Interviewer: The target is a glycosyltransferase family 9 protein from Flavobacteriaceae: MKVLVIQQKMIGDVLTSTVLFEVLRNHFPEAELHYLVNSHTIPVIENNPVIDKVIPFTNEVESSKSEFKALRESVKKEGYDVVIDAYAKISSAWIAKSSGAKYRISYKKWYTQFAYTHTFSRHTMSLTQAGLAIENRLMLL

The starting minibinder is: MKLKLYIKKIKDDDGFDLYKASLKDDKGNIVAYLKAVPADEDSWTNGYKLPDDDDDDWYSSKKTFSTVEEAINQAVKDYLKSL

Folding the sequences together gives this model.
């Protein structure tokens, strides 16, 4: 099983989202876990042993349509089974949709919901609870 | 009742072009806010919000459209049907 987590926010959010990796590793010991982050936040997570691969979202990707398309194509080629989008904005929604993953999971927002198979309200569910909900769905498959 | 539609192209936080609109009555009051947001290079999602609703409480057709005009026109139809 190959999982991508997306968090394009700042250092604090990148660190907080690592709790999800601990939940995923505990429930899916054999999963390959990737983390897509803004490149300037990589130093805070690059030595975390739970994360198998870090995918940088660079300034070039942010400012160039061709670089962003290349990133989306590389994500598609990785063949992720699950994408968890903790950023939930237009750029990450396009990445999640382009991945072709069977499970694409994020927060409920009207303008990004086209990209996800499963969404949840921040008012009713924490990131840790979302990890458990994902685990339950994957265990049934 | 006569309604006038005002459309403006804007940039979102990620630098994507999107369209926002307001629907006004004949007295100039805004009766609905509308948006068309890109779903990919070739398609658009839509939504409308009532002026008194929270900023996150948008209603969407939950489908994509090939043009901005189609996306916004359907959001207007959805609003009118909600009356």
């Amino acid at each position: 099983m190959k999982v991508l987590v997306i968090q394009q926010k700042m250092i604090g959010d990148v660190l907080t989202s690592t709790v999800l990796f601990e939940v995923l590793r505990n429930h899916f010991p054999e999963a390959e876990l990737h983390y897509l982050v803004n490149s300037h936040t990589i130093p805070v997570i690059e030595n975390n042993p739970v994360i198998d691969k870090v995918i940088p979202f660079t300034n070039e990707v942010e400012s160039s349509k061709s670089e962003f398309k290349a990133l989306r194509e590389s994500v598609k080629k990785e063949g992720y089974d699950v994408v968890i989008d903790a950023y939930a904005k237009i750029s990450s929604a396009w990445i999640a949709k382009s991945s072709g993953a069977k499970y694409r999971i994020s927060y409920k927002k009207w303008y990004t919901q086209f990209a996800y198979t499963h969404t949840f309200s921040r008012h009713t569910m924490s990131l840790t609870q979302a990890g458990l909900a994902i685990e339950n769905r994957l265990m049934l498959l | 009742m006569k309604l006038k539609l005002y459309i403006k192209k804007i940039k979102d936080d990620d630098g994507f072009d999107l369209y926002k609109a307001s629907l006004k009555d004949d007295k100039g009051n805004i009766v609905a806010y509308l948006k068309a947001v890109p779903a990919d290079e070739d398609s658009w999602t839509n939504g409308y919000k009532l002026p008194d609703d929270d900023d996150d409480d948008w209603y969407s057709s939950k489908k994509t459209f090939s043009t901005v005009e189609e996306a916004i026109n359907q959001a207007v139809k959805d609003y009118l049907k909600s009356l």

All structures and outcomes here come from computational predictions of the interface, not from measurements.

Would the binder hold the target more firmly with the swap T45->V?

Designer: Yes, more firmly, the prediction says. On the binder's fourth strand, T45 rests against target F114. Valine replaces its hydroxyl with a methyl and meets target Y111 as well, so a fully nonpolar side chain probably suits these aromatic rings. This variant becomes the best design so far.

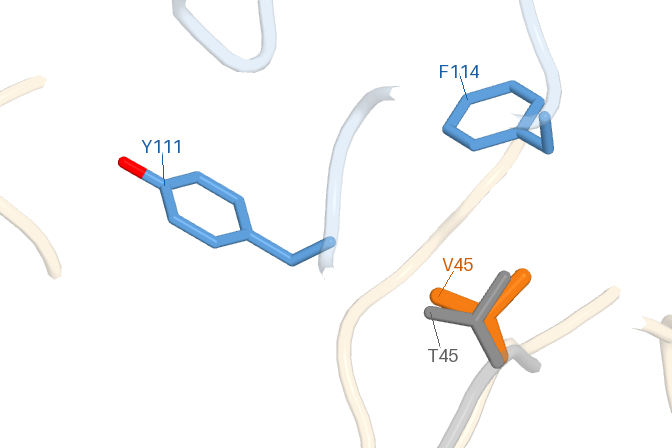
T45->V beside target Y111 and F114, with the old side chain gray, the new one orange and target residues blue. The close-ups each come from a single predicted structure, whose polar contacts are dashed; the text goes by what most predictions agree on, which may be fewer bonds.

Interviewer: If D14->F were the only difference from that design, would binding stay the same?

Designer: No, predicted binding falls sharply. From a binder loop, D14 hydrogen-bonds to target Y87 and S91 and to the backbone of target I90 and S91. Phenylalanine's ring cannot make those bonds, which may be why the binder no longer has a reliable placement.

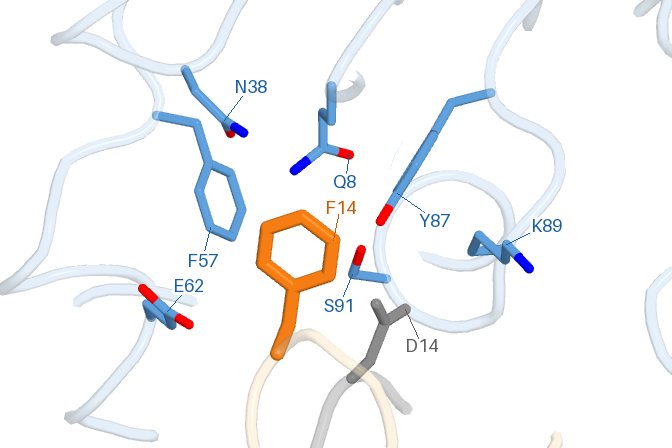
D14->F, with target residues including Y87, K89 and S91.

Interviewer: Would D13->W + G47->W tighten or loosen the grip?

Designer: Loosen it greatly, with no convincing complex predicted. Beforehand, binder loop residue D13 grazes target K89, and G47 on the fourth strand grazes target W110. Tryptophan may be too bulky at either spot, but neither swap can be blamed alone.

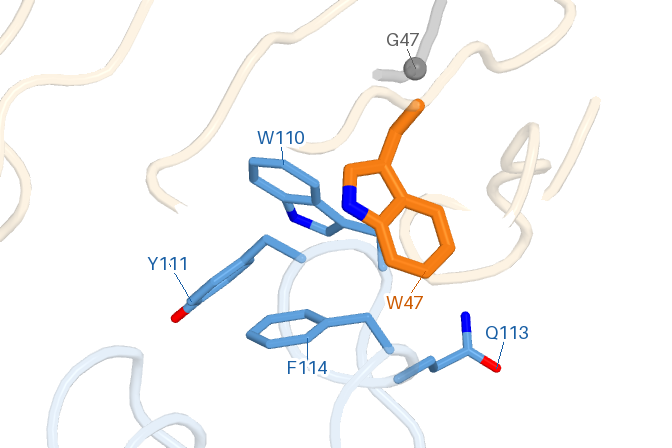
G47->W with target W110, Y111, Q113 and F114.

Interviewer: Would the binder hold on more firmly with D12->N + A39->F?

Designer: No, far less firmly in the model, and its position becomes uncertain. Binder D12, on the first strand, lies against target I90. Binder A39, on the third, touches target F114 and hydrogen-bonds through its backbone to target W94. Phenylalanine might crowd that close approach, though the lost charge at 12 could also matter.

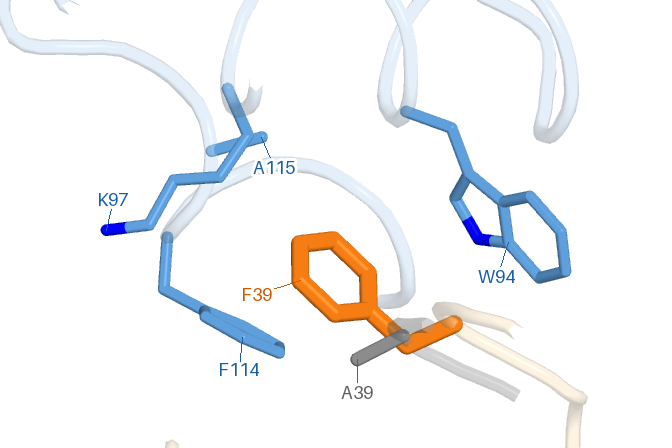
A39->F with target W94, K97, F114 and A115.

Interviewer: With D14->Y as the only change, would binding remain the same?

Designer: No, it is predicted to drop steeply, leaving no dependable bound arrangement. Tyrosine has a hydroxyl, yet it fares like phenylalanine. The polar site around target S91 seems to prefer a compact carboxylate to a large ring.

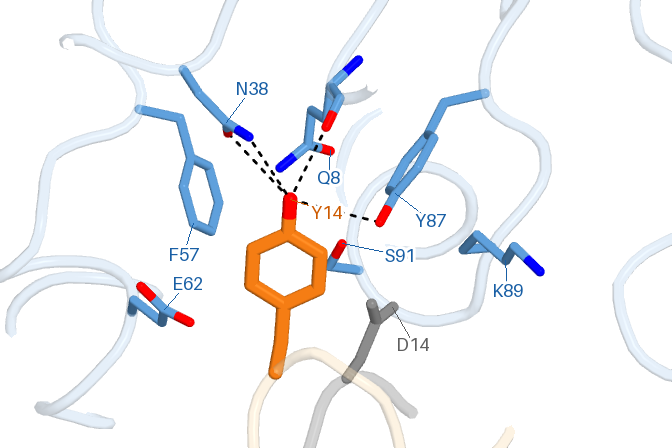
D14->Y, with target residues including Y87, K89 and S91.

Interviewer: Does E41->R tighten or loosen the hold?

Designer: It loosens the predicted hold drastically. Binder E41, in a loop, forms a salt bridge with target R72 and leans on target W94. Arginine reverses the charge, plausibly turning attraction into repulsion, and the binder cannot be placed with confidence.

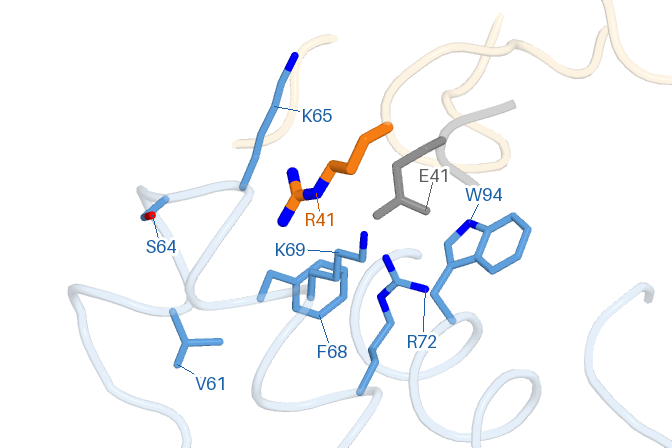
E41->R, with target residues including K65, K69, R72 and W94.

Interviewer: Would N46->D give a firmer hold?

Designer: No, a weaker one is expected. Either side chain at this fourth-strand position only brushes target W110, so the local contact explains little. Next door, binder V45 loses its contact with target Y111, which may contribute.

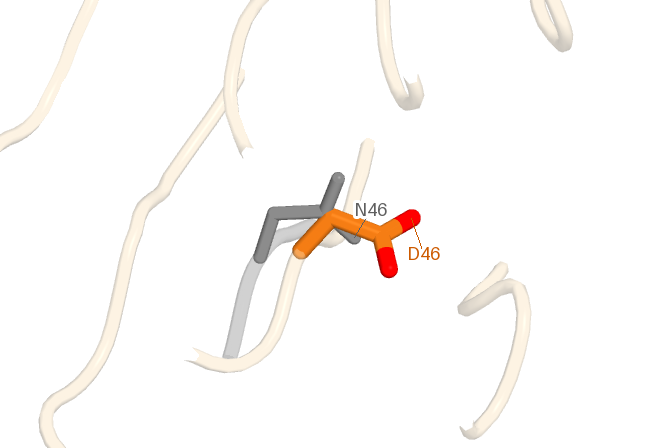
N46->D, with no target residue near enough to be drawn.

Interviewer: Would binding be unchanged by F16->I + A39->S?

Designer: No, computed binding decreases. Binder F16, on the second strand, nestles against target F68, I90, S91 and W94, and isoleucine keeps all but W94. Binder S39 still meets target F114 but lacks alanine's backbone bond to W94. Elsewhere, binder D12 leaves target I90 and binder D14 loses its bonds to the target backbone. A new salt bridge from binder D17 to target K65 apparently cannot compensate. Either swap could be responsible.

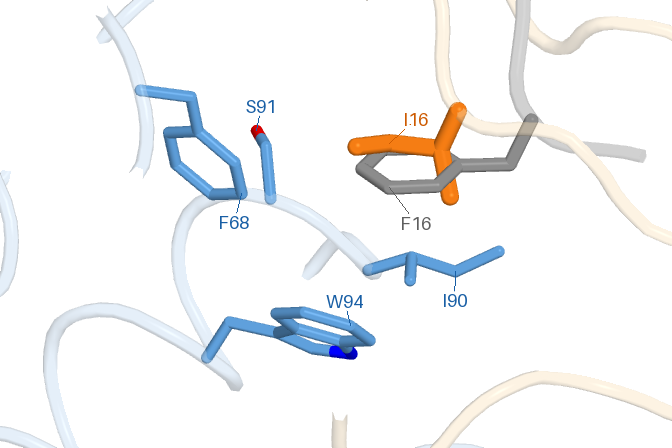
F16->I with target F68, I90, S91 and W94.

Interviewer: Would A39->T + G47->M make the grip tighter or looser?

Designer: Much looser, and no trustworthy complex is predicted. Both swaps enlarge small binder residues, A39 by target W94 and F114, and G47 by target W110. Crowding is a reasonable guess, though the two effects cannot be separated.

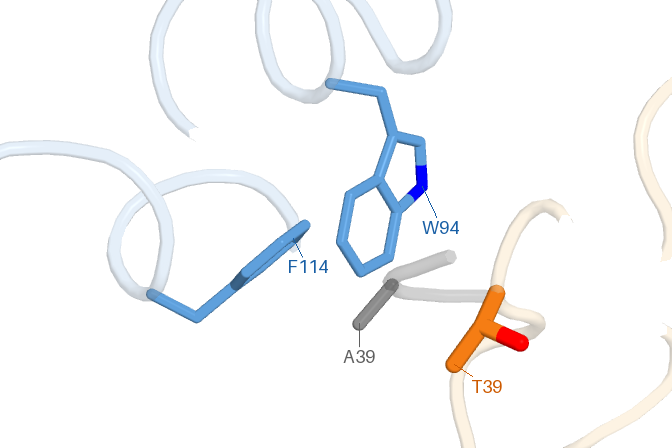
A39->T with target W94 and F114.

Interviewer: With D12->V + F16->L, would the binder hold on more firmly?

Designer: No, far less firmly, with no settled position in the model. Binder D12 had touched target I90, while the ring of binder F16 had reached target F68, I90, S91 and W94. Leucine may fill that space poorly, but the valine could share the blame.

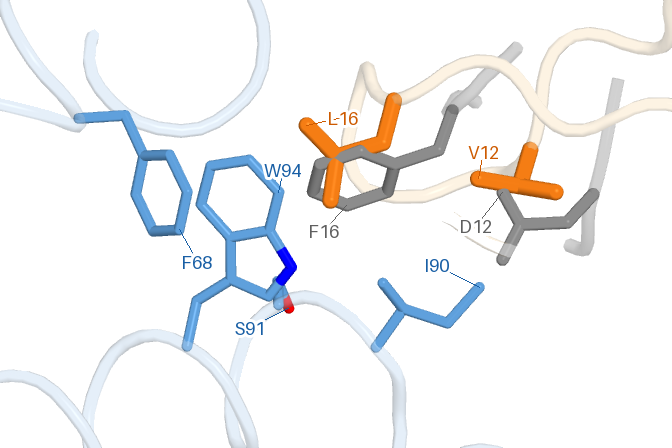
F16->L + D12->V with target F68, I90, S91 and W94.

Interviewer: If L18->I were the only difference from the best design so far, would binding stay the same?

Designer: No, predicted binding increases. On the binder's second strand, L18 has no lasting target contact, whereas isoleucine just reaches target I90. Binder V45 meanwhile loses target F114, so the contacts hardly explain the gain. Isoleucine branches near the backbone, which generally suits strands and may help here. It is carried forward with V45.

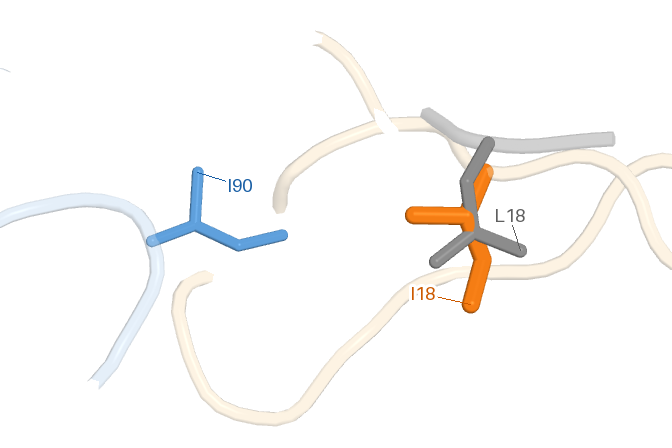
L18->I with target I90.

Interviewer: Would K62->Y tighten or loosen the grip?

Designer: Loosen it, according to the prediction. Binder K62, in a loop, skims target Q113. Tyrosine sits more fully against it, and binder P38 gains contact with target I90. These added contacts do not account for the decline.

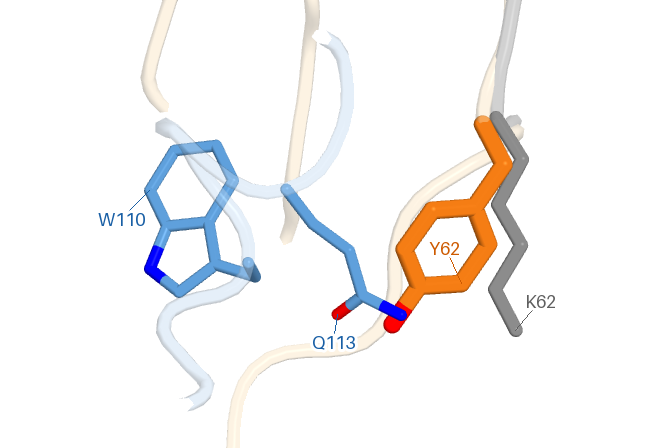
K62->Y with target W110 and Q113.

Interviewer: Would K62->L make the hold firmer?

Designer: No, the modelled hold weakens. Leucine also settles against target Q113, and binder V45 regains target F114. Since both replacements add contact yet do worse, lysine's charge or flexibility may be useful in this loop.

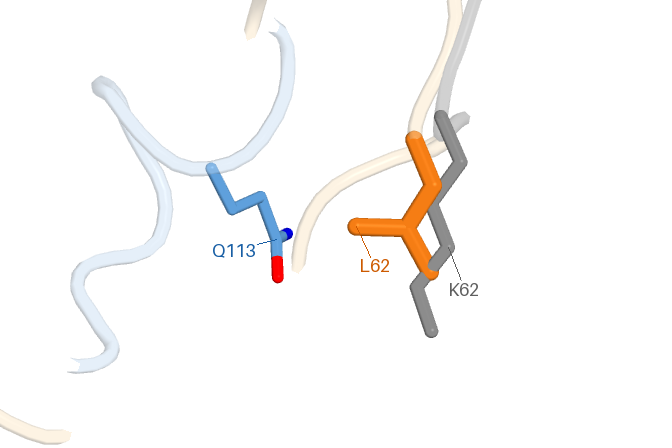
K62->L with target Q113.

Interviewer: With K81->A alone, would binding remain the same?

Designer: Yes, it is predicted to stay about the same. This position is on the binder's helix, where neither lysine nor alanine keeps contact with the target. The swap is not kept.

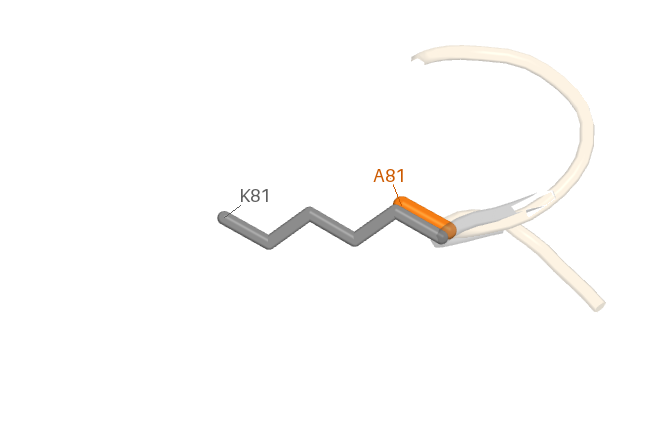
K81->A, with no target residue near enough to be drawn.

Interviewer: Does D12->S + K27->D, or any other pair, have to be judged as a unit?

Designer: Yes, unless a variant isolates one of its swaps.

Interviewer: Would G47->M + K49->W tighten or loosen the grip?

Designer: Loosen it severely, with no credible bound position predicted. Both sit on the binder's fourth strand, where G47 lightly touches target W110 and K49 has no consistent partner. Every variant enlarging G47 fares badly, hinting at a need for glycine, but each carries another swap too.

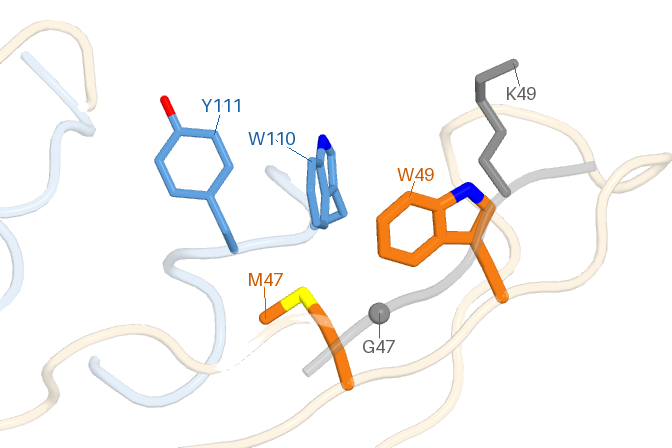
G47->M + K49->W with target W110 and Y111.

Interviewer: Would the binder hold on more firmly with D12->S + K27->D?

Designer: Yes, more firmly in the prediction, and both swaps are kept. Binder S12 touches target I90 more lightly than aspartate did, while binder loop position 27 has no regular target contact before or after. Binder P38 gains contact with target I90, but binder D14 loses its hydrogen bond to target Y87 and its close packing with target S91. These shifts do not clearly explain the gain, and neither swap can take the credit alone.

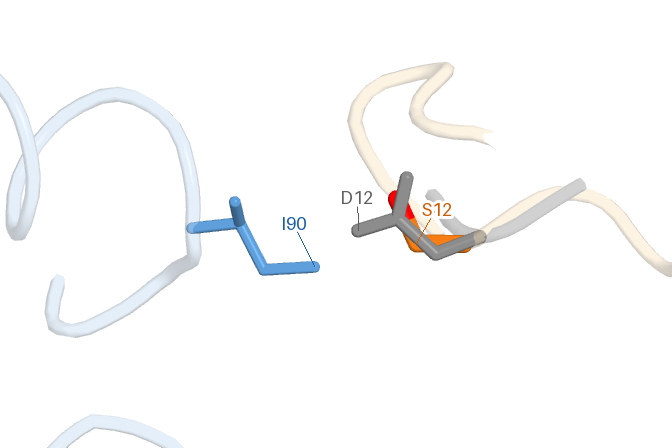
D12->S with target I90.

Interviewer: Which design is best overall?

Designer: The one carrying D12->S + L18->I + K27->D + T45->V. It is predicted to bind far better than the start, with a confidently modelled interface.

Its sequence is: MKLKLYIKKIKSDDGFDIYKASLKDDDGNIVAYLKAVPADEDSWVNGYKLPDDDDDDWYSSKKTFSTVEEAINQAVKDYLKSL

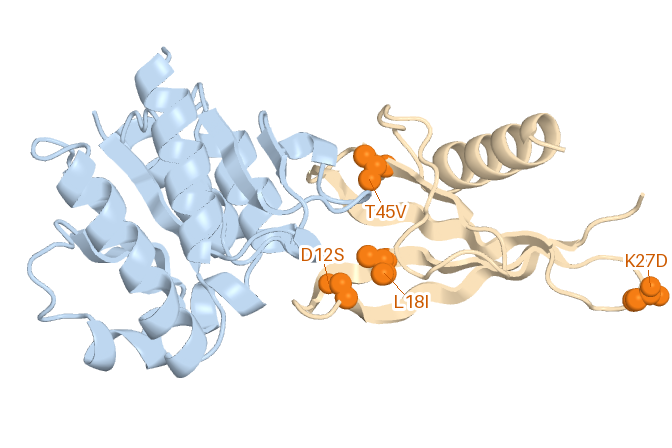
The whole final complex, with the target pale blue, the binder pale orange and side chains that differ from the start as orange spheres.

Interviewer: What does this target want from a binder?

Designer: The predictions favor strands that cover its largely aromatic surface with closely fitting side chains. Binder F16 supplies a ring against target F68, I90, S91 and W94. Compact, nonpolar binder residues V37, P38, A39 and V45 together cover target I90, W94, W110, Y111 and F114, with backbone hydrogen bonds from P38 and A39 to W94. Binder K35 and W58 also lie against target W110. Valine is preferred to threonine at binder position 45, and isoleucine to leucine at 18.

Around that patch, the predictions favor acidic loop residues. Binder D14 hydrogen-bonds to target S91 and the backbone of I90 and S91, while binder D13 and E41 form salt bridges with target K89 and R72, respectively.

On the binder, they argue against aromatic rings at 14, arginine at 41, aspartate at 46, and tyrosine or leucine at 62. Replacing F16 or enlarging A39 or G47 also looks risky, although that evidence comes only from paired swaps.